# Designing a minibinder for a plant coatomer beta subunit

The target is the coatomer beta subunit from Mesangiospermae, possibly just one domain of it.

Target sequence: MASSSSGTPIPAPEAVQVLVSSLVDESPLVRDASMASLKDVATLNPLLVLDRCSAVARGGRRRFGNMAGVFQVMSFGVGALDKKDVDPSFMVKLAKLATAEMISSKGLNADWQRAAAWLLVSIGSHLPDLMMEEIFLHL

Starting binder: KRKLVKKLLKLMKQIFKELVEDEDTGILIEEMTDENWEIVENYIEKMSDKELEKIIKLLERVLKEGDEVGKMLVYAYLQWIALVHGQ

A model of the two together, with the target as the first chain:
Amino acid sequence: MASSSSGTPIPAPEAVQVLVSSLVDESPLVRDASMASLKDVATLNPLLVLDRCSAVARGGRRRFGNMAGVFQVMSFGVGALDKKDVDPSFMVKLAKLATAEMISSKGLNADWQRAAAWLLVSIGSHLPDLMMEEIFLHL
Amino acid sequence: KRKLVKKLLKLMKQIFKELVEDEDTGILIEEMTDENWEIVENYIEKMSDKELEKIIKLLERVLKEGDEVGKMLVYAYLQWIALVHGQ
């Protein structure tokens, strides 16, 4: 089991922030370790992981690295949400981040587009009408 | 109804083919099996004629204009159908 022990609480938000920032590290080993850790955290507290990932995805011009890991973790986090925790307003924000990434990374960042596409799929597993509305808005 | 379903399915397959054949995106697109396409066909057969006609017009535009973002959106839609409605 890759998750924390059942008696161990999730990491503090500051620790989650460090892990999220490491998803765009230059070292593939750091990126892979961060992704694995964040998926474990997302199993226990997907909302915290989604909150911090979405903040990074909204980041300005300092975010020139490969964002595919951030969207991959977000897709996992959405998939890990219980139905009771699915807030439509927040899911709209995530869906718009995904389509904005697909548009802005056209041509040079296909990994980012694919990862963003999977975030839409994950949102659709909970809220199919929301996913379809966002997709068809941009068709 | 049957003609609209076949037309939409043909458009979806054409868009998918163009994504697979694109050197920049083709290596990133997961293959659609015959089973996946059967799931997609069964799903769109349940749509009304109005819904089918609307989607057909959108996909015709995507192909006509070479809308690469639109093609990726159609890919997401196809993956969603195959994964969520494939029992």
């Amino acid at each position: 089991m890759a998750s924390s022990s059942s008696g161990t609480p999730i990491p503090a938000p500051e620790a989650v922030q460090v892990l999220v920032s490491s998803l765009v590290d230059e070292s593939p080993l750091v990126r892979d370790a961060s992704m694995a850790s964040l998926k474990d955290v997302a199993t226990l507290n997907p909302l915290l992981v989604l909150d911090r990932c979405s903040a990074v995805a909204r980041g300005g011009r300092r975010r020139f690295g490969n964002m595919a890991g951030v969207f991959q973790v977000m897709s996992f986090g959405v998939g890990a949400l219980d139905k009771k925790d699915v807030d439509p307003s927040f899911m709209v924000k995530l869906a718009k981040l995904a389509t904005a990434e697909m548009i802005s990374s056209k041509g040079l960042n296909a990994d980012w587009q694919r990862a963003a596409a999977w975030l839409l799929v994950s949102i659709g597993s909970h809220l199919p009408d929301l996913m379809m509305e966002e997709i068809f808005l941009h068709l | 109804k049957r003609k609209l379903v076949k037309k939409l399915l043909k458009l979806m397959k054409q868009i998918f083919k163009e994504l697979v054949e694109d050197e920049d995106t083709g290596i990133l697109i997961e293959e659609m099996t015959d089973e996946n396409w059967e799931i997609v066909e069964n799903y769109i057969e349940k749509m009304s004629d109005k819904e089918l006609e609307k989607i057909i017009k959108l996909l015709e535009r995507v192909l006509k204009e070479g809308d690469e973002v639109g093609k990726m959106l159609v890919y997401a839609y196809l993956q969603w159908i195959a994964l969520v409605h494939g029992q």

The structures and all effects on binding described here are computed predictions, not measurements.

## Around target Arg114 and Ala117

If Glu30→Asp is introduced into the binder, binding is predicted to improve. Glu30, in a binder loop, only grazes target Arg114 and Trp118, whereas Asp30 forms a salt bridge with Arg114. The charge is unchanged, so the shorter side chain probably places it better. This variant becomes the parent sequence, meaning the best design so far and the basis for the next trial.

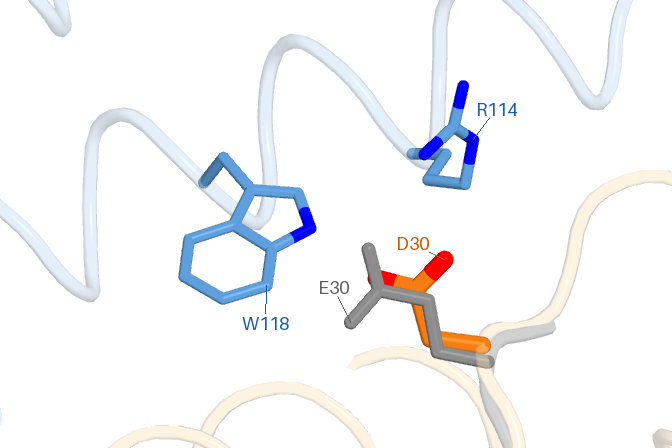
Glu30→Asp near target Arg114 and Trp118, with the old side chain gray, the new one orange and target residues blue. Here and below, any dashes link polar atoms that lie close in one sampled model; only those that persist from model to model count as bonds in the text.

For Thr25→Asn/Leu28→Phe/Ala76→Leu, the prediction is much looser binding, and the substitutions are dropped. In the parent sequence, binder loop residues Thr25 and Leu28 rest against target Ala110, with Leu28 also reaching Asp111. Ala76, on binder helix 4, sits against target Ala117. Extra bulk could crowd either spot, but the variant cannot be placed reliably on the target, so the cause stays open.

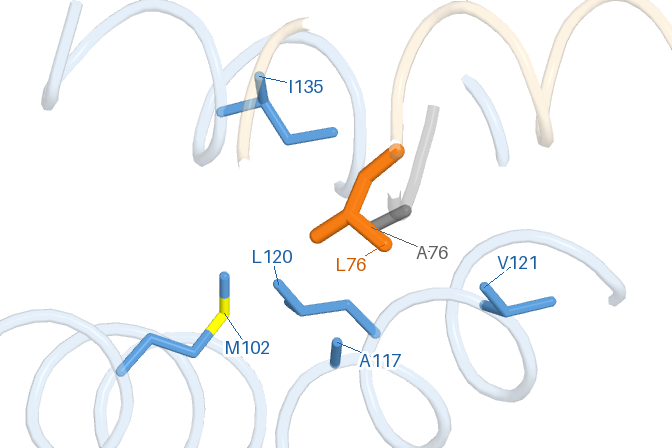
Ala76→Leu with target Met102, Ala117, Leu120, Val121 and Ile135.

In the Ile29→Phe/Met72→Leu/Ala76→Pro variant, predicted binding is far weaker than in the parent sequence, which stays. Binder loop position 29 loses its faint contact with target Arg114, and Leu72 on helix 4 only brushes target Met102 and Gln113, where Met72 sat snugly. Pro76 adds target Met102, Leu120 and Ile135 to its Ala117 contact. However, proline lacks the backbone NH that a helix relies on, and distortion could explain why binder Tyr75 loses its hydrogen bond to target Trp118 while Val69 and Leu73 also shed contacts.

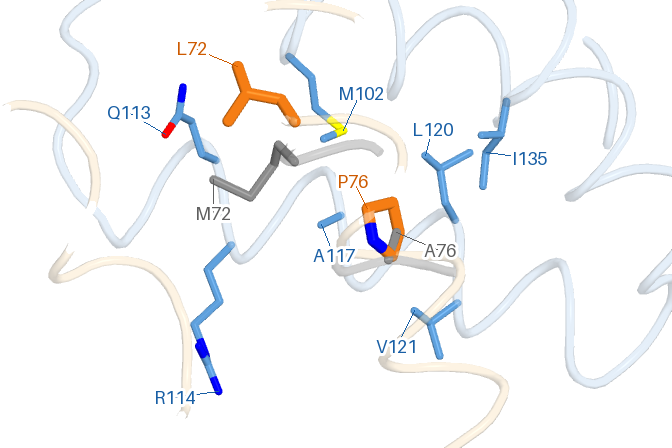
Ala76→Pro and Met72→Leu among target residues including Met102, Gln113, Ala117 and Ile135.

## Helix 4 and target Met132 to Leu139

Following Tyr77→Leu/Leu83→Lys, the binder is expected to bind more strongly, and both substitutions are carried forward. On helix 4, Tyr77 lies against target Met132 and Phe136, while Leu77 keeps only Met132. Leu83 skims target Trp118 and Val121, and Lys83 has no consistent partner. The contacts don't explain the gain, though leucine may suit this nonpolar patch and lysine an exposed position.

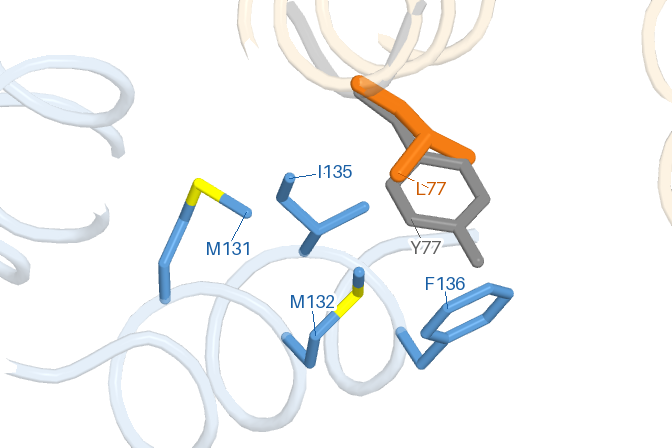
Tyr77→Leu beside target Met131, Met132, Ile135 and Phe136.

Glu68→Leu/Leu73→Arg appears, in the prediction, to compromise binding severely and is discarded. Both positions are on binder helix 4. Glu68 hardly meets target Lys106, but Leu73 nestles among target Met102, Ile135, His138 and Leu139. No trustworthy complex emerges for the variant. Putting a charge into that largely greasy pocket is the likelier problem, although the pair isn't separated.

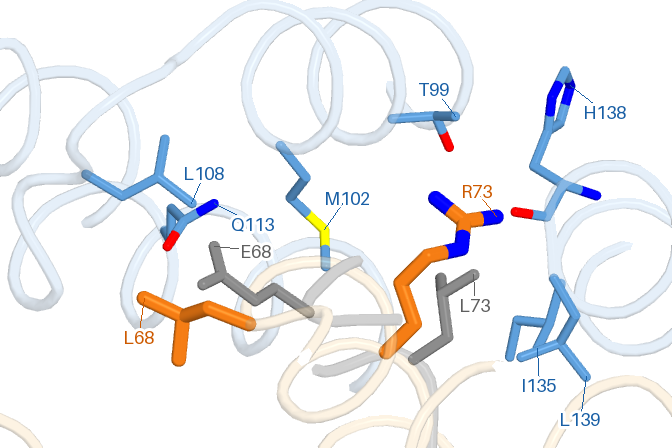
Leu73→Arg and Glu68→Leu with target residues including Met102, Ile135, His138 and Leu139.

## The binder loop and the first half of helix 4

If Leu28→Met/Val74→Ala goes into the binder, binding is predicted to weaken, so the parent sequence stands. Met28 keeps the loop's backbone hydrogen bond to target Arg114 but gives up leucine's contacts with target Ala110 and Asp111. On helix 4, Ala74 loses valine's light touch on target Leu139. The cost could come from either site, or from poorer packing within the binder.

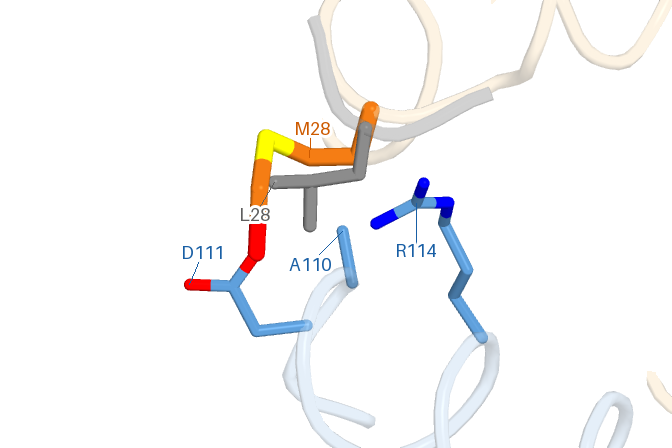
Leu28→Met near target Ala110, Asp111 and Arg114.

With Leu28→Phe alone, the modelled binder holds the target about as tightly as the parent sequence, which is retained. Phe28 preserves the Ala110 and Asp111 contacts and the backbone hydrogen bond, and also leans on target Arg114. Since the ring is tolerated here, the large loss with Thr25→Asn/Leu28→Phe/Ala76→Leu probably involves one or both of its companions.

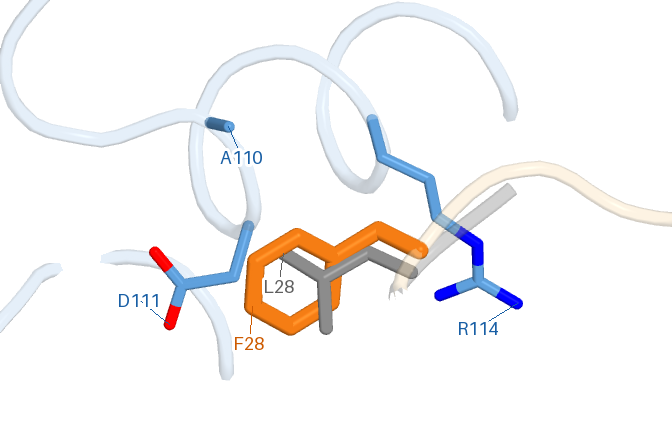
Leu28→Phe near target Ala110, Asp111 and Arg114.

In the Val69→Tyr/Tyr75→Phe variant, computed binding is much weaker, and neither helix 4 substitution is kept. Val69 fits against target Met102, Ile103 and Lys106. Tyr69 trades Lys106 for His138 and hydrogen bonds to the backbone of target Thr99. Phe75 still meets target Ala117 but, lacking a hydroxyl, loses the hydrogen bond to Trp118. Binder Leu28 and Ala76 lose contacts too, suggesting that the binder shifts on the target.

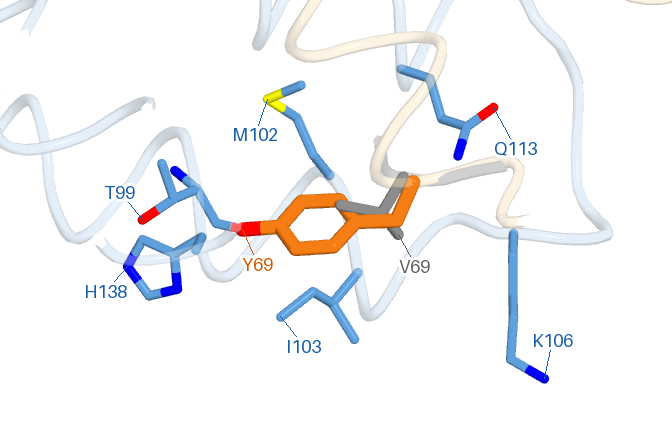
Val69→Tyr with target Thr99, Met102, Ile103, Lys106 and His138.

Following Asp30→Thr, the binder is predicted to bind far more weakly, so Asp30 stays. Neutral threonine cannot replace the salt bridge to target Arg114 and finds no other lasting contact. Binder Leu28, Met72 and Val84 also come away from target Ala110, Gln113 and Ser125, respectively. Taken with Glu30→Asp, this suggests that a well-placed negative charge in the loop steadies the wider interface.

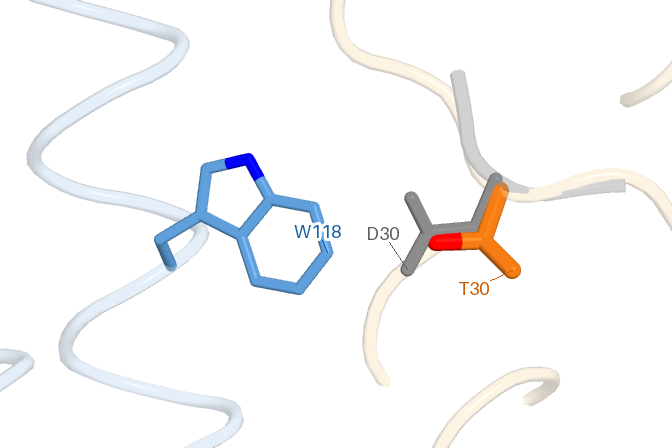
Asp30→Thr near target Trp118, with the old binder laid onto the new pose.

## The middle and end of helix 4

Leu73→Gln appears to cost a great deal of predicted binding and is not adopted. Gln73 still reaches target Met102 and His138 but loses Ile135 and Leu139. A polar amide is probably a poor match for those hydrocarbon side chains. This single substitution also supports suspecting arginine in the earlier Glu68→Leu/Leu73→Arg trial.

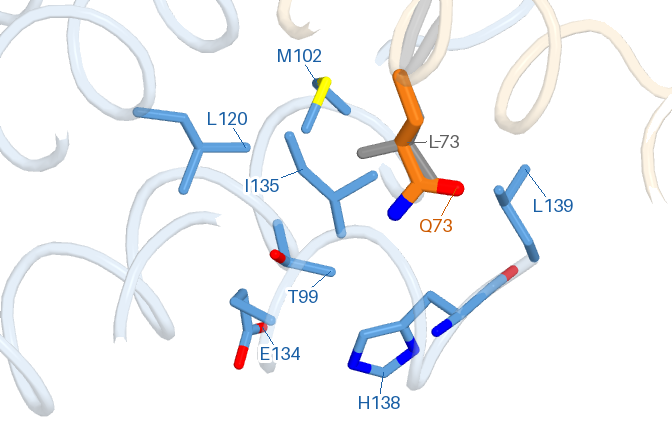
Leu73→Gln among target residues including Met102, Ile135, His138 and Leu139.

If Ile29→Ala/Trp80→Arg is introduced, binding is expected to fall sharply, and the parent sequence remains. Binder position 29 has no stable target contact either way. Trp80 spreads across target Val121, Gly124, Pro128, Met131 and Met132 and hydrogen bonds to the Gly124 backbone. Arg80 retains only Pro128 and the methionines, and binder Leu28 loses its hold as well. Removing the broad indole ring is the more plausible cause, though Ala29 could unsettle the loop.

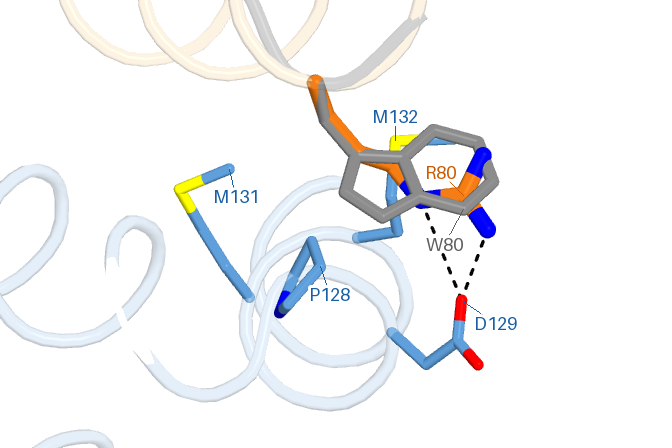
Trp80→Arg with target Pro128, Asp129, Met131 and Met132, the old binder laid onto the new pose.

## The loop and helix 3

For Leu28→Ser/Leu58→Ile/Glu68→Ser, the prediction is tighter binding, and all three enter the parent sequence. Ser28 gives up the loop's contacts at this position, including the backbone hydrogen bond to target Arg114. Ile58 on helix 3 meets target Phe136 and Leu139 just as leucine did, and Ser68 remains marginal to target Lys106. The gains are elsewhere: binder Glu31 forms a salt bridge with Arg114, and binder Leu77 reaches Phe136. The binder may be settling slightly differently, but no single substitution can take the credit.

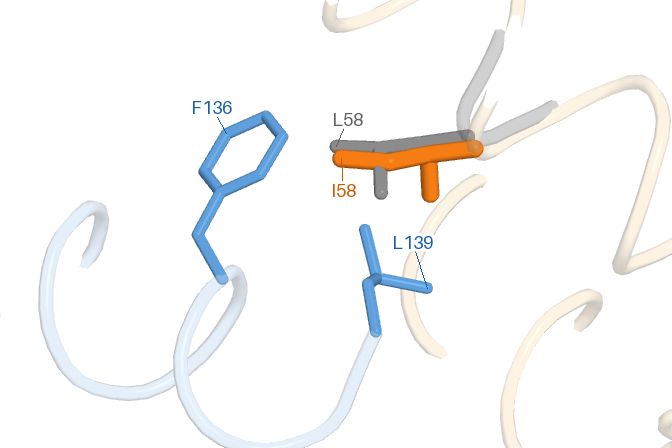
Leu58→Ile against target Phe136 and Leu139.

In the Glu31→Asp variant, predicted binding is about as strong as in the parent sequence, so Glu31 stays. The shorter loop side chain loses the salt bridge with target Arg114, and binder Tyr75 slips off target Ala117. The contacts don't account for the unchanged outcome, although neighboring Asp30 still offers negative charge in this loop.

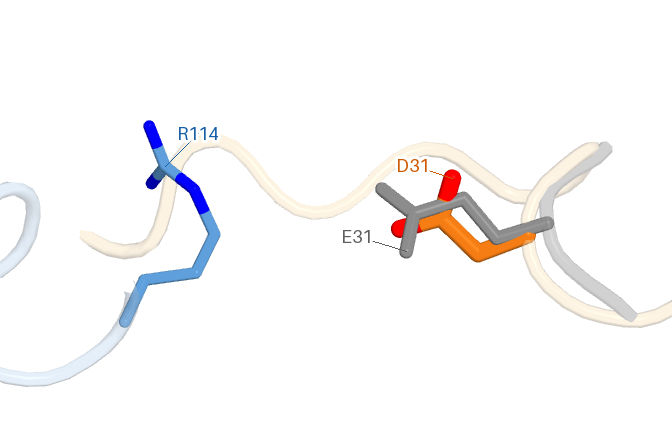
Glu31→Asp beside target Arg114.

## Helix 4 from Val69 to Val84

Following Val69→Ile/Ala76→Tyr/Leu77→Ile, modelled binding is far weaker, and the set is dropped. In the parent sequence these binder positions face target Met102, Ile103 and Lys106, then Ala117, then Met132 and Phe136. The variant has no dependable binding arrangement to inspect. Tyrosine in place of alanine is the biggest change and may not fit, which would echo the trial containing Ala76→Leu.

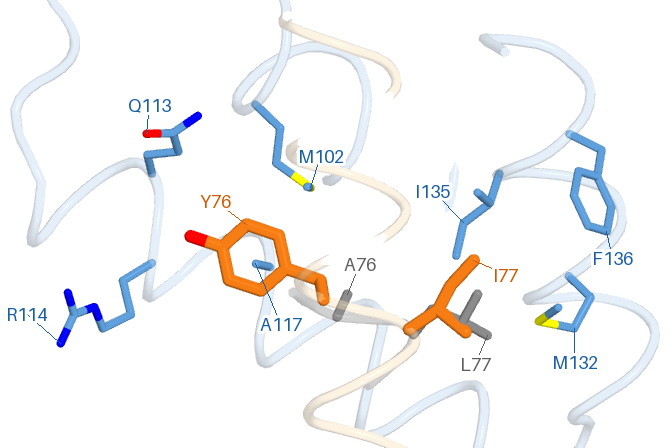
Ala76→Tyr and Leu77→Ile with target residues including Ala117, Met132, Ile135 and Phe136.

Ile55→Phe/Val69→Gln/Trp80→Met appears to undermine predicted binding badly and is also left behind. Phe55 on helix 3 keeps the contact with target Phe136. Gln69 hydrogen bonds to the backbone of target Ile103 but leaves Met102 and Lys106. Met80 picks up target Leu120 while losing Pro128 and the hydrogen bond to Gly124. Elsewhere, binder Tyr43 gains target Met132 and binder Met72 loses Ala117. The changes at 69 and 80 look most costly, but neither is isolated.

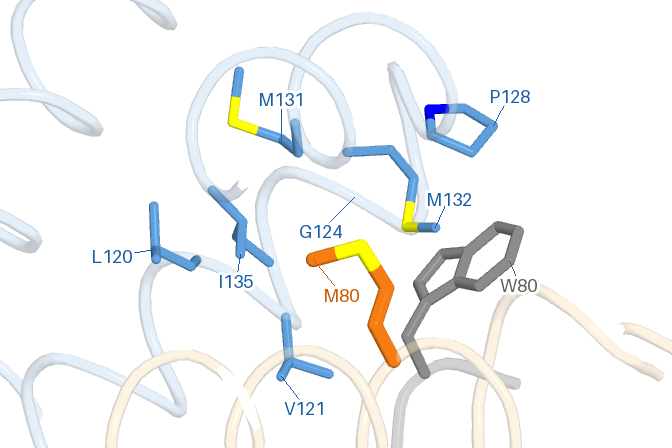
Trp80→Met with target residues including Leu120, Val121, Gly124, Pro128 and Met131.

If Ala76→Thr is introduced, binding is predicted to stay about the same, and alanine is retained. Thr76 adds target Leu120 and Ile135 to the Ala117 contact, and binder Lys83 meets target Trp118. Meanwhile, binder Met72 loses Ala117 and binder Leu77 loses Phe136. There seems to be room for a slightly larger side chain, with gains and losses roughly cancelling.

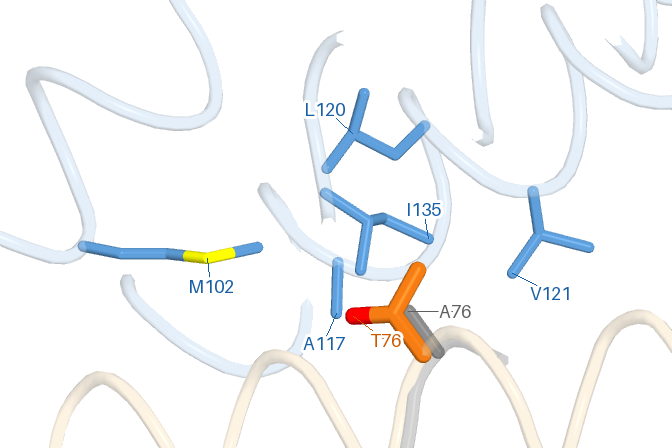
Ala76→Thr with target Met102, Ala117, Leu120, Val121 and Ile135.

With Leu77→Phe/Val84→Ile, the binder is expected to bind much like the parent sequence, which is kept. Phe77 covers target Met132 and Phe136 as leucine does. Ile84 extends from target Ser125 to Val121, while binder Trp80 loses Val121 and binder Val74 gains target Leu139. The extra bulk seems to redistribute nonpolar contact without adding much.

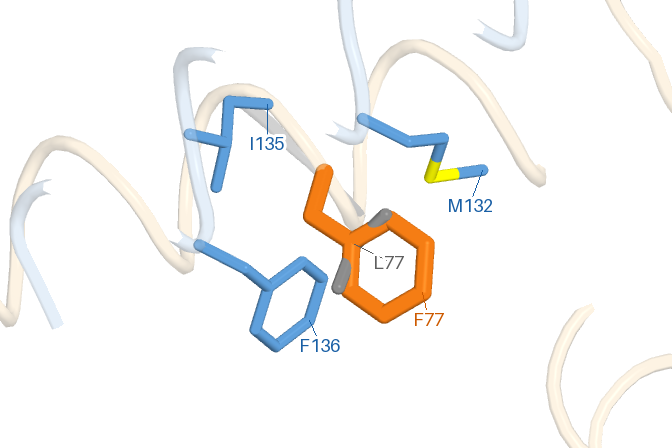
Leu77→Phe beside target Met132, Ile135 and Phe136.

## The interface as a whole

The best design overall carries Leu28→Ser/Glu30→Asp/Leu58→Ile/Glu68→Ser/Tyr77→Leu/Leu83→Lys. It is predicted to bind far better than the starting binder, with a confidently modelled interface.

Final binder: KRKLVKKLLKLMKQIFKELVEDEDTGISIDEMTDENWEIVENYIEKMSDKELEKIIKILERVLKEGDSVGKMLVYALLQWIAKVHGQ

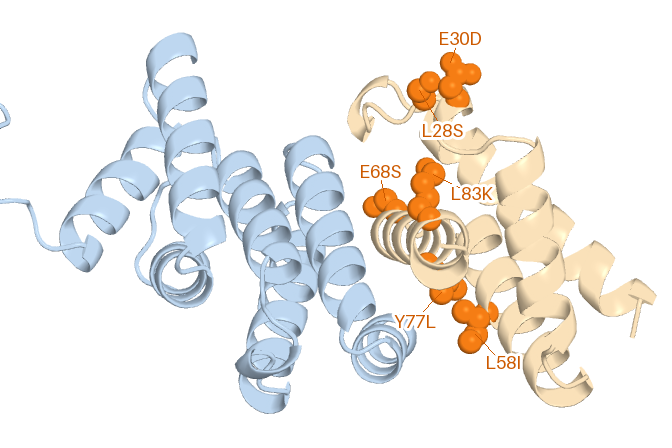
The final complex, with the target pale blue, the binder pale orange and side chains that differ from the start as orange spheres.

The predictions favor a mostly nonpolar helix 4 laid across the target's helices. The clearest requirement is at binder position 73, where leucine fits among target Met102, Ile135, His138 and Leu139. Trp80 supplies a broad ring and a hydrogen bond to the target Gly124 backbone. Compact Val69 meets target Ile103, Met72 lies along target Gln113, Arg114 and Ala117, and Tyr75 hydrogen bonds to target Trp118. Every variant changing 69, 72, 75 or 80 fares far worse in prediction, though always with other substitutions present.

Binder position 76, facing target Ala117, accepts small alanine or threonine. Position 77 takes leucine or phenylalanine against target Met132 and Phe136, with Ile55 and Ile58 from helix 3 also covering Phe136.

In the binder loop, the predictions favor acidic residues near target Arg114. Aspartate is the best residue tried at 30, although Glu31 makes the salt bridge in the final model and can be shortened with little predicted effect. Position 28 is more permissive.

The substitutions to avoid, on these predictions, are polar or charged residues at 73, threonine in place of Asp30 and, less certainly, proline or bulky side chains at 76 and any replacement of Trp80.